Stepwise substitutions in an antibody Fv against a Longimicrobium XRE-family regulator

The surface covered by this antibody was a patch of helices bordered by loops, with residues from both ends of the target chain and a mixture of polar and nonpolar side chains. The target was a transcriptional regulator with an XRE-family helix-turn-helix domain from Longimicrobium, and the sequence used may be only one domain of it. The structures and binding effects described here were all computed, and none was measured.

Target sequence: MARYDPDPPFGAVLRRLRTDRRFTIEEAAQRGGVTANYLGDVERGQRNPTMKVVARILAGLQVSWTQFAELLDNSPEQKAP

Starting Fv: VH: DVQLQESGPSLVKPSQTLSLTCSVTGDSITSDKWSWIRKFPGNRLEYMGYVSQSGSTFYNPSLKSRISITRDTSKNQYYLDLNSVTTEDTATYYCANRHPGYWGQGTLVTVSA VL: DIVLTQSPATLSVTPGNSVSLSCRASQSVFMLLHWYQQKSHESPRLLIKAVTYRESGIPSRFSGSGSGTDFTLSINSVETEDFGMYFCQQTLNKLWTFGGGTKLEIK

Backbone model:
Amino acid sequence: MARYDPDPPFGAVLRRLRTDRRFTIEEAAQRGGVTANYLGDVERGQRNPTMKVVARILAGLQVSWTQFAELLDNSPEQKAP
Amino acid sequence: DVQLQESGPSLVKPSQTLSLTCSVTGDSITSDKWSWIRKFPGNRLEYMGYVSQSGSTFYNPSLKSRISITRDTSKNQYYLDLNSVTTEDTATYYCANRHPGYWGQGTLVTVSA
Amino acid sequence: DIVLTQSPATLSVTPGNSVSLSCRASQSVFMLLHWYQQKSHESPRLLIKAVTYRESGIPSRFSGSGSGTDFTLSINSVETEDFGMYFCQQTLNKLWTFGGGTKLEIK
Repeated sequence: MARYDPDPPFGAVLRRLRTDRRFTIEEAAQRGGVTANYLGDVERGQRNPTMKVVARILAGLQVSWTQFAELLDNSPEQKAP
Repeated sequence: DVQLQESGPSLVKPSQTLSLTCSVTGDSITSDKWSWIRKFPGNRLEYMGYVSQSGSTFYNPSLKSRISITRDTSKNQYYLDLNSVTTEDTATYYCANRHPGYWGQGTLVTVSA
Repeated sequence: DIVLTQSPATLSVTPGNSVSLSCRASQSVFMLLHWYQQKSHESPRLLIKAVTYRESGIPSRFSGSGSGTDFTLSINSVETEDFGMYFCQQTLNKLWTFGGGTKLEIK
């Protein structure tokens, strides 16, 4: 049970990492061992992924935890959809 | 290299406003989030809040009614105002960005009658 | 608030021996946990970012481990310049929080 309030939202950072690497949701989901619907929900902030799931997604995108942390710390504020 | 330097009074009386300036060199303050953090006697660290790239702010809920963080992009400075201080606000105040490891040298502010 | 609990509060060690410092989070912070050293009259110095990544210039005798809620900073063969305060910090949330610190002192 992860209750967290990142800035920007956790899923927005994952989406940015994915799109910067030019993966579709389908490709990134396959590489991370999740469904495309699940990854889409995570990116929209509608699911709180476990650490294991986040680790798999990051590994599939070839992203280190420090790269993830830096984007989470410094990404511009995201507008609500 | 990003460098941060705090400046302001070292002594403030109870009920007054504590006002500090952080001067940033080596980066534009509009390209990052910029924070204030304080360390109390006894080594407890408290995150106070930040001003974002867009100028929006986040404040520690424990301080929300008393704190203001603002900036002047033309001077590449950002500011802390903490209203209605008491002796419990005595601390070393640091400016910092939101990347771990980028802290100013700190300035001790004593709140005393 | 995410509470970080460091233990022990004080750790006395003879130089040359090894120590481990504990940081426990009240909820998972994933790998977004960092370690700082602070000596008297200095700003905190980042040692380790994201649990395991040593900052440039940090000696290899410092290492970090853990994940989720349980984290450890290890110092192998403590040297005299290592004495001081050590803090953990989480950066998962907008409200950063820090541990209460461990003072490493000479035995």

The binder consisted of the variable domains of a heavy chain (HC) and a light chain (LC), each numbered sequentially from its first residue. Each step made one substitution in the parent sequence, meaning the best design up to that point. The starting Fv could not be placed on the target with confidence, so its contacts were unknown.

The first step was HC K33R, in CDR-H1, where the lysine had no assignable partner. With this substitution, the predicted affinity was compromised, and the lysine stayed. The variant's placement was also uncertain. Arginine keeps the positive charge but ends in a wider, flatter group, so size or shape may have mattered.

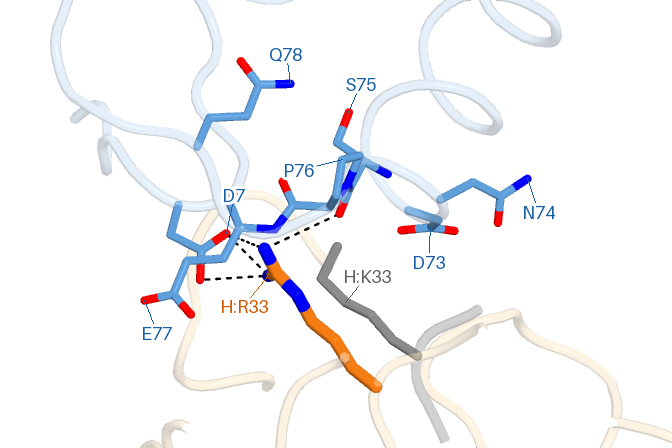
HC K33R with target S75, P76 and E77, showing the old side chain in gray, the new one in orange and target residues in blue. Throughout, dashed lines are the polar contacts of just the one model drawn; some don't hold up in repeat predictions, and the text doesn't count them.

HC R98S replaced an arginine in CDR-H3 whose contacts were likewise unknown. It was predicted to be unfavorable for binding and was dropped. No dependable pose emerged, so any reason is a guess, but serine has neither the reach nor the charge of arginine.

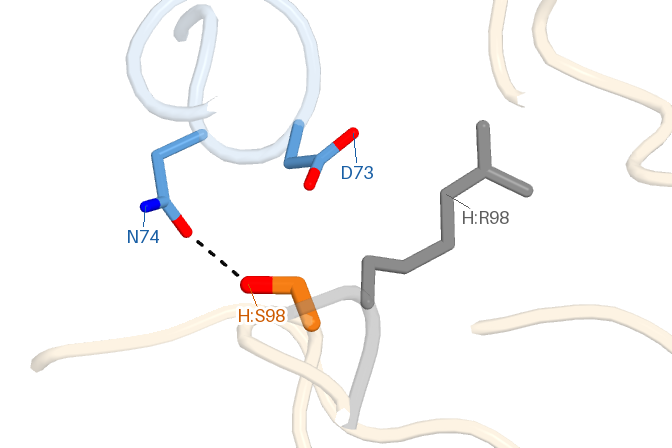
HC R98S with target D73 and N74.

LC K49F exchanged a framework lysine just before CDR-L2, with no established contacts, for an aromatic residue. If tested, it would be expected to come out behind the parent sequence, and it was set aside. The binding mode remained unresolved, leaving it unclear whether the lost charge or the added ring was responsible.

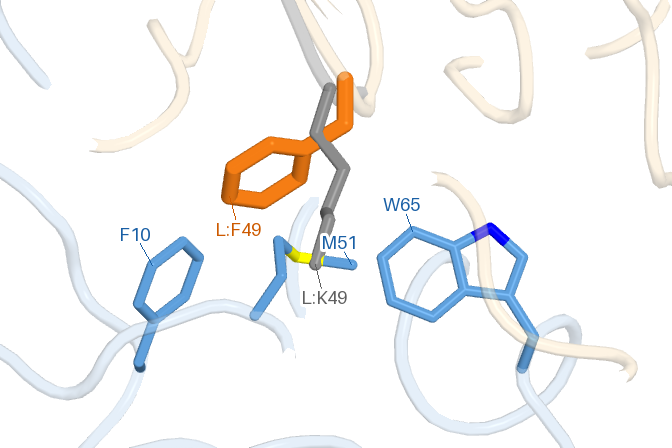
LC K49F, with the old binder laid onto the new pose, and target F10, M51 and W65.

HC Q53D put a shorter, acidic side chain into CDR-H2 in place of a glutamine with no known partner. In the model this was a neutral change for binding, so the glutamine remained. Neither version docked convincingly, and the tie said little about what the position preferred.

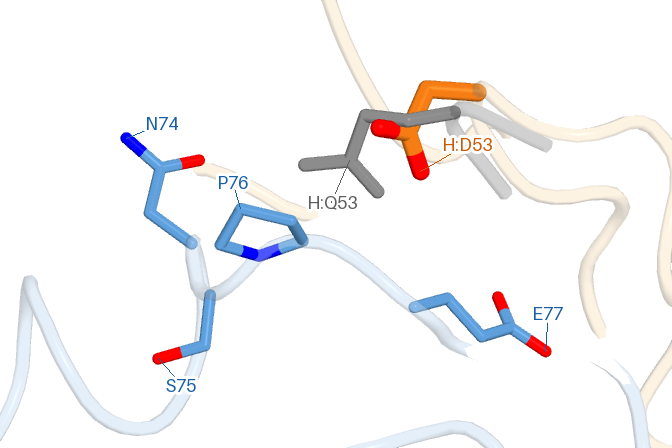
HC Q53D with target N74, S75, P76 and E77.

LC N93G removed the side chain of a CDR-L3 asparagine, also without defined contacts. The predicted affinity was conserved, and the substitution was not adopted. The pose was still uncertain, though the result suggested that the asparagine side chain contributed little at this stage.

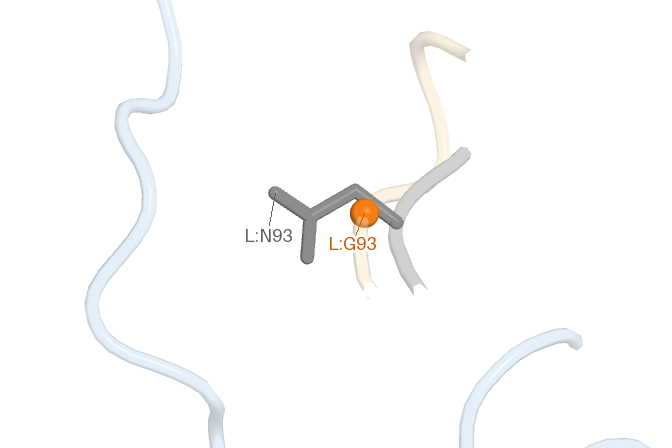
LC N93G, with the old binder laid onto the new pose and no target residue close enough to be drawn.

LC F30T replaced a phenylalanine in CDR-L1 for which no partner could yet be named. It was computed to be unfavorable for binding and was discarded. The variant had no reliable placement, but small, polar threonine offers much less nonpolar surface than a phenyl ring, which may explain the loss.

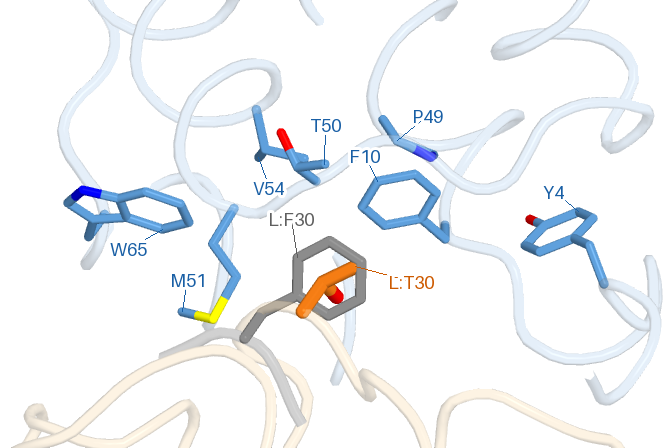
LC F30T with target F10, M51, V54 and W65.

LC M31L changed the neighboring methionine, whose contacts were equally undefined. The prediction placed it behind the parent sequence, so methionine was kept. There was again no trustworthy pose. Both residues are hydrophobic, which hinted that the longer, unbranched, flexible chain of methionine mattered too.

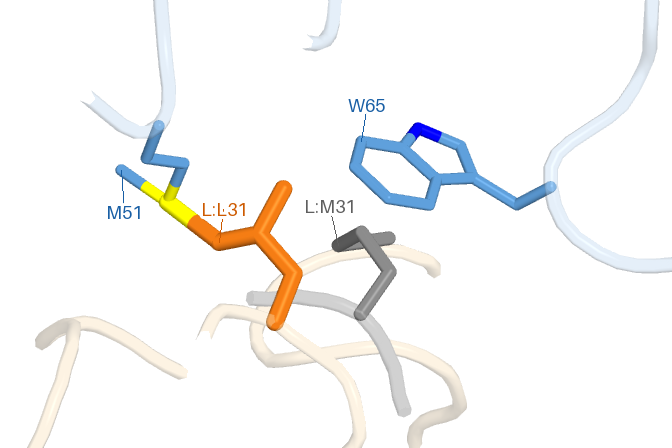
LC M31L with target M51 and W65.

LC F30R returned to the CDR-L1 phenylalanine, still without known contacts, and substituted a large, charged residue. This was a predicted setback for binding and was rejected. The complex stayed ill-defined, but bulk alone apparently could not stand in for the ring.

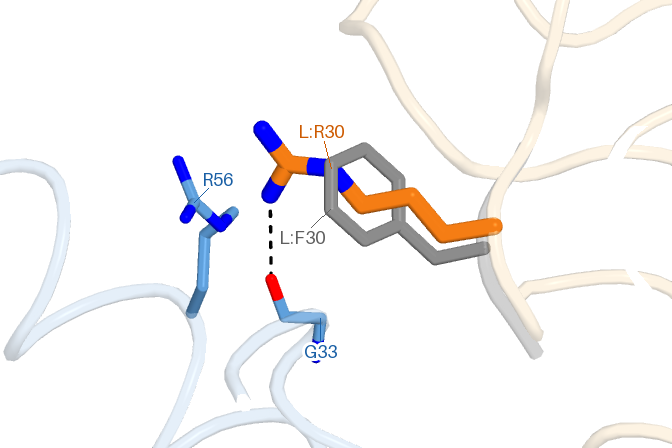
LC F30R, with the old binder laid onto the new pose, and target G33 and R56.

LC F30K tried a flexible chain ending in an amine at the same position. The modelled affinity was compromised, and phenylalanine stayed. Although no firm pose supported the inference, threonine, arginine and lysine together suggested that this position preferred a nonpolar side chain to a polar or charged one.

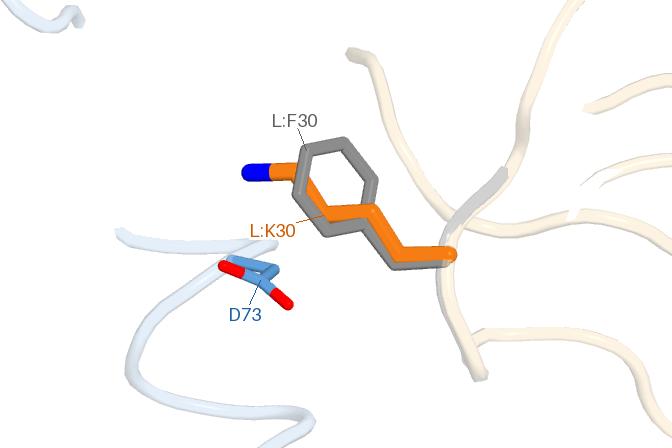
LC F30K, with the old binder laid onto the new pose, and target D73.

HC H99T replaced a CDR-H3 histidine that had no assignable contacts. It was predicted to be favorable for binding and entered the parent sequence. The Fv now took up a defined position, with HC T99 resting against target N74. That contact seemed too modest to explain the change fully. The smaller side chain may have let the loop approach the target more closely than the histidine ring allowed.

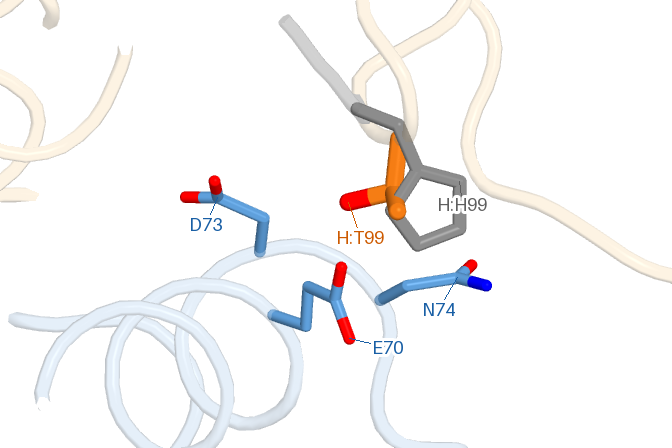
HC H99T with target E70, D73 and N74.

LC T91R altered a CDR-L3 threonine that only grazed target D73. If tested, it should come out ahead of the parent sequence according to the model, and it was carried forward alongside HC H99T. The arginine formed a salt bridge with target D73, hydrogen bonded to the backbone of target L72 and lay against both residues. Elsewhere, LC L32 gained contact with target F10, and LC Y53 with target S64. A long, positively charged side chain probably suited this spot because it could engage the carboxylate and a backbone carbonyl at once.

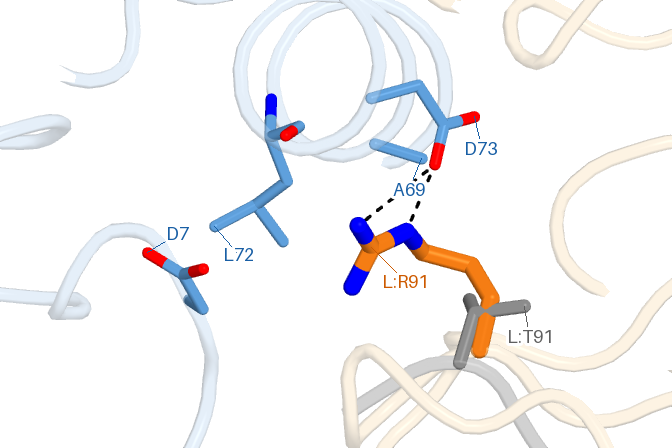
LC T91R with target A69, L72 and D73.

LC R91N then exchanged that arginine, with its salt bridge to target D73 and hydrogen bond to target L72, for a shorter, neutral amide. This was a large predicted setback for binding, and arginine was retained. The asparagine still touched and hydrogen bonded to target D73, and it made a hydrogen bond to the backbone of target A69. However, the salt bridge was gone, as were the contacts of LC L32 with target F10 and LC Y53 with target S64. Since threonine and asparagine both fell short, hydrogen bonding alone seemed a poor replacement for the charge and reach of arginine.

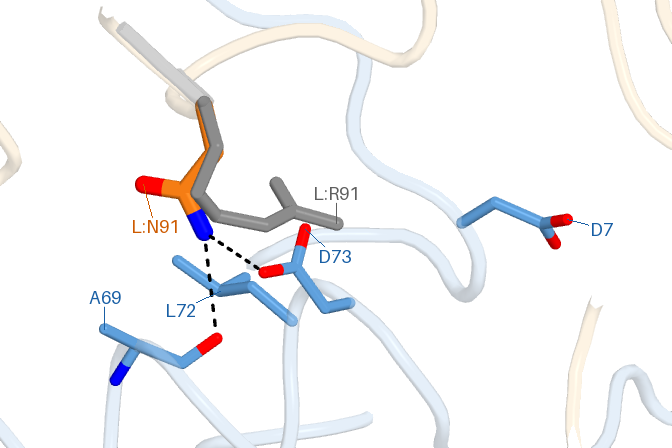
LC R91N with target A69, L72 and D73.

LC M31E introduced an acid in place of the CDR-L1 methionine, which by now lay against target W65. The predicted affinity was severely compromised, and the substitution was dropped. The Fv could no longer be positioned reliably. Burying a carboxylate against a tryptophan ring would carry a high desolvation cost. Together with the earlier leucine result, this suggested that the site wanted both the nonpolar character and the shape of methionine.

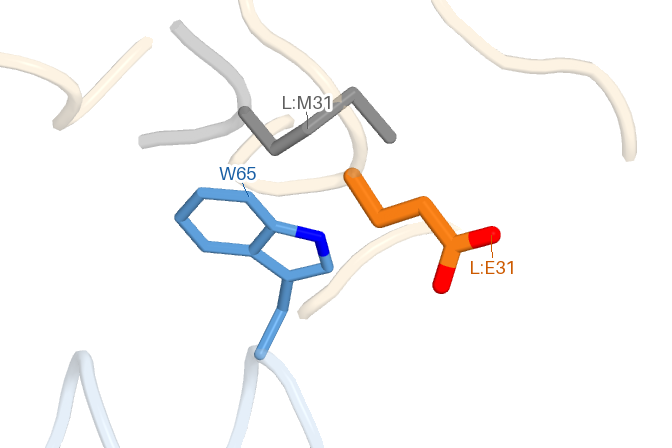
LC M31E with target W65.

LC L32Q changed the next residue in CDR-L1, a leucine nestled against target F10, A69 and L72. It was computed to be strongly unfavorable for binding, so leucine stayed. This variant also lost its defined pose. Glutamine is similar in size, but its amide needs hydrogen bond partners, which those nonpolar target side chains presumably could not supply.

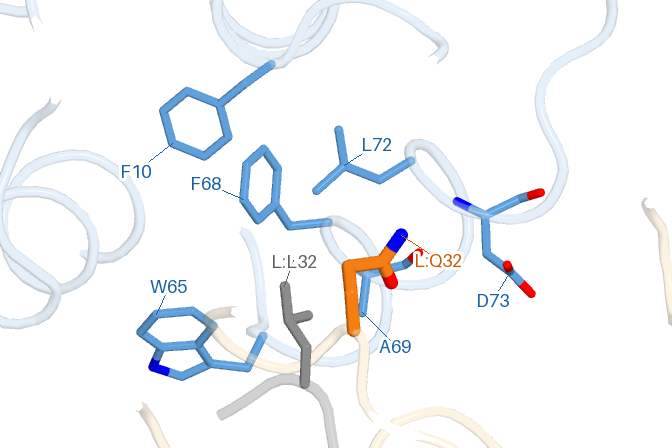
LC L32Q with target F10, A69 and L72.

HC P100K replaced a CDR-H3 proline that just brushed target D73. It was expected to come out level with the parent sequence and was not taken up. The lysine found no lasting partner, but contacts shifted around it. HC S56 met target E77, and HC R98 hydrogen bonded to the backbone of target D73. Meanwhile, HC Q53 lost its hydrogen bond to the backbone of target N74, LC K49 its salt bridge with target E70, and LC L92 its contact with target Y4. These changes may have cancelled out, and a positive charge merely near an acidic surface brought no evident benefit.

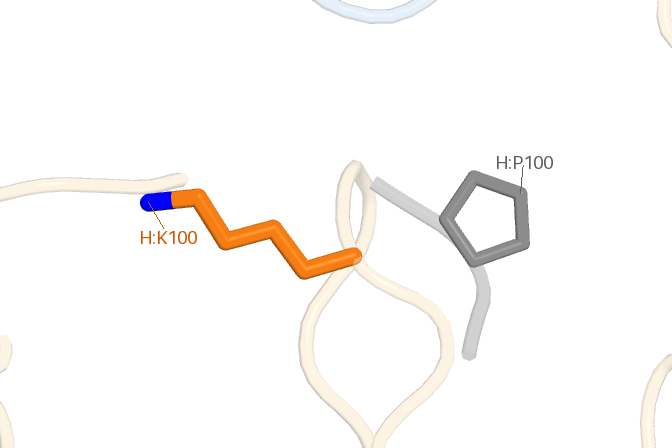
HC P100K, with the old binder laid onto the new pose and no target residue close enough to be drawn.

LC N93R revisited the CDR-L3 asparagine, which now hydrogen bonded to the backbone of target D5. The model found it an improvement for binding, and it joined the parent sequence. The arginine hydrogen bonded to the backbone of target D7 and lay along target D7 and P8. LC K94 gained a hydrogen bond from its backbone to target D7, and HC R98 gained one to the backbone of target D73, while LC L32 lost contact with target F10 and LC L92 with target Y4. The longer side chain probably held the target's N-terminal loop better, although no salt bridge appeared. This fitted the earlier tie with glycine, if asparagine had offered little to lose.

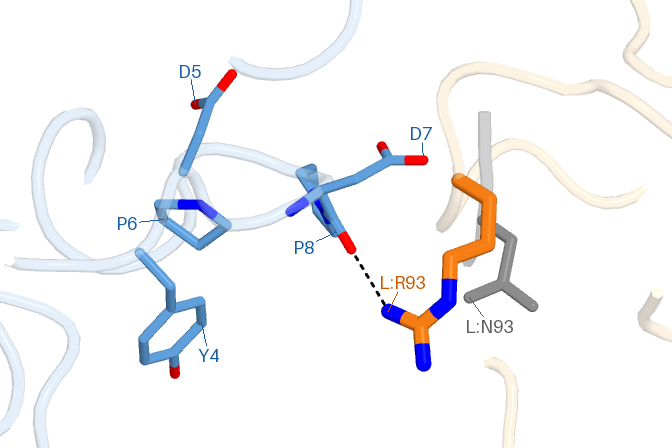
LC N93R with target D5, D7 and P8.

HC Y50K replaced a CDR-H2 tyrosine that hydrogen bonded to target E77. The predicted affinity was compromised, and tyrosine was kept. Despite its complementary charge, the lysine hardly reached target E77, and HC R98 lost its hydrogen bond to the backbone of target D73. The rigid tyrosine ring probably held its hydroxyl in place in a way that a flexible lysine could not match.

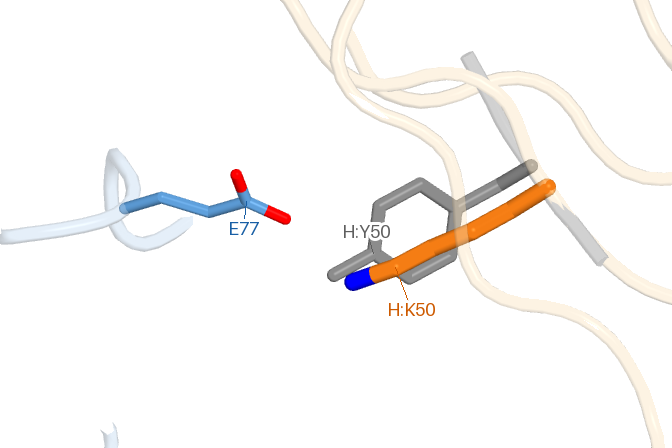
HC Y50K with target E77.

The best design overall carried HC H99T, LC T91R and LC N93R. It was predicted to bind far better than the starting Fv, and its interface was modelled with confidence.

Final Fv: VH: DVQLQESGPSLVKPSQTLSLTCSVTGDSITSDKWSWIRKFPGNRLEYMGYVSQSGSTFYNPSLKSRISITRDTSKNQYYLDLNSVTTEDTATYYCANRTPGYWGQGTLVTVSA VL: DIVLTQSPATLSVTPGNSVSLSCRASQSVFMLLHWYQQKSHESPRLLIKAVTYRESGIPSRFSGSGSGTDFTLSINSVETEDFGMYFCQQRLRKLWTFGGGTKLEIK

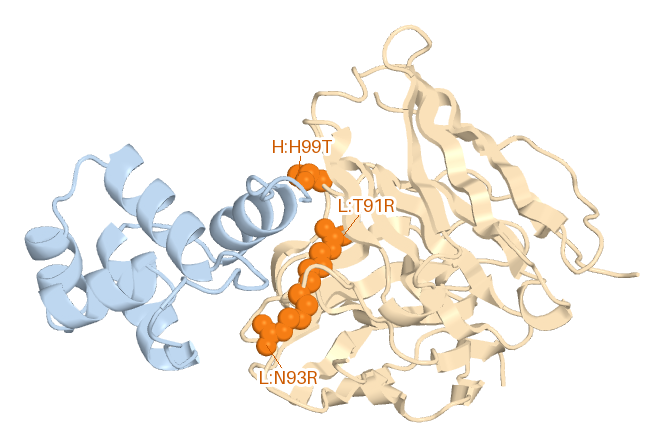
The whole final complex, with the target in pale blue, the binder in pale orange and the side chains that differ from the start as orange spheres.

On the nonpolar part of this target, the predictions favored a hydrophobic CDR-L1. In the final model, LC F30 lay against target F10, T50, M51, V54 and W65, LC M31 against target W65, and LC L32 against target F68 and A69. LC A50 and Y53 extended the coverage to target T66. Polar or charged residues at LC positions 30 to 32 were disfavored in every case tried, and even leucine did not replace the methionine.

On the polar part, the predictions favored long basic side chains where they could reach a specific partner: LC R91 for a salt bridge with target D73, and LC R93 for the loop at target D7 and P8. They also favored the compact HC T99, which ended up against target E70, and the retention of HC K33, Y50 and R98, which hydrogen bonded to the target at the S75 backbone, E77 and the D73 backbone, respectively. The changes to avoid, by these predictions, were adding polarity to the hydrophobic patch, giving up the arginine at LC 91 or the lysine at LC 49, and trading a well-placed hydrogen bond for a charge that only looked complementary.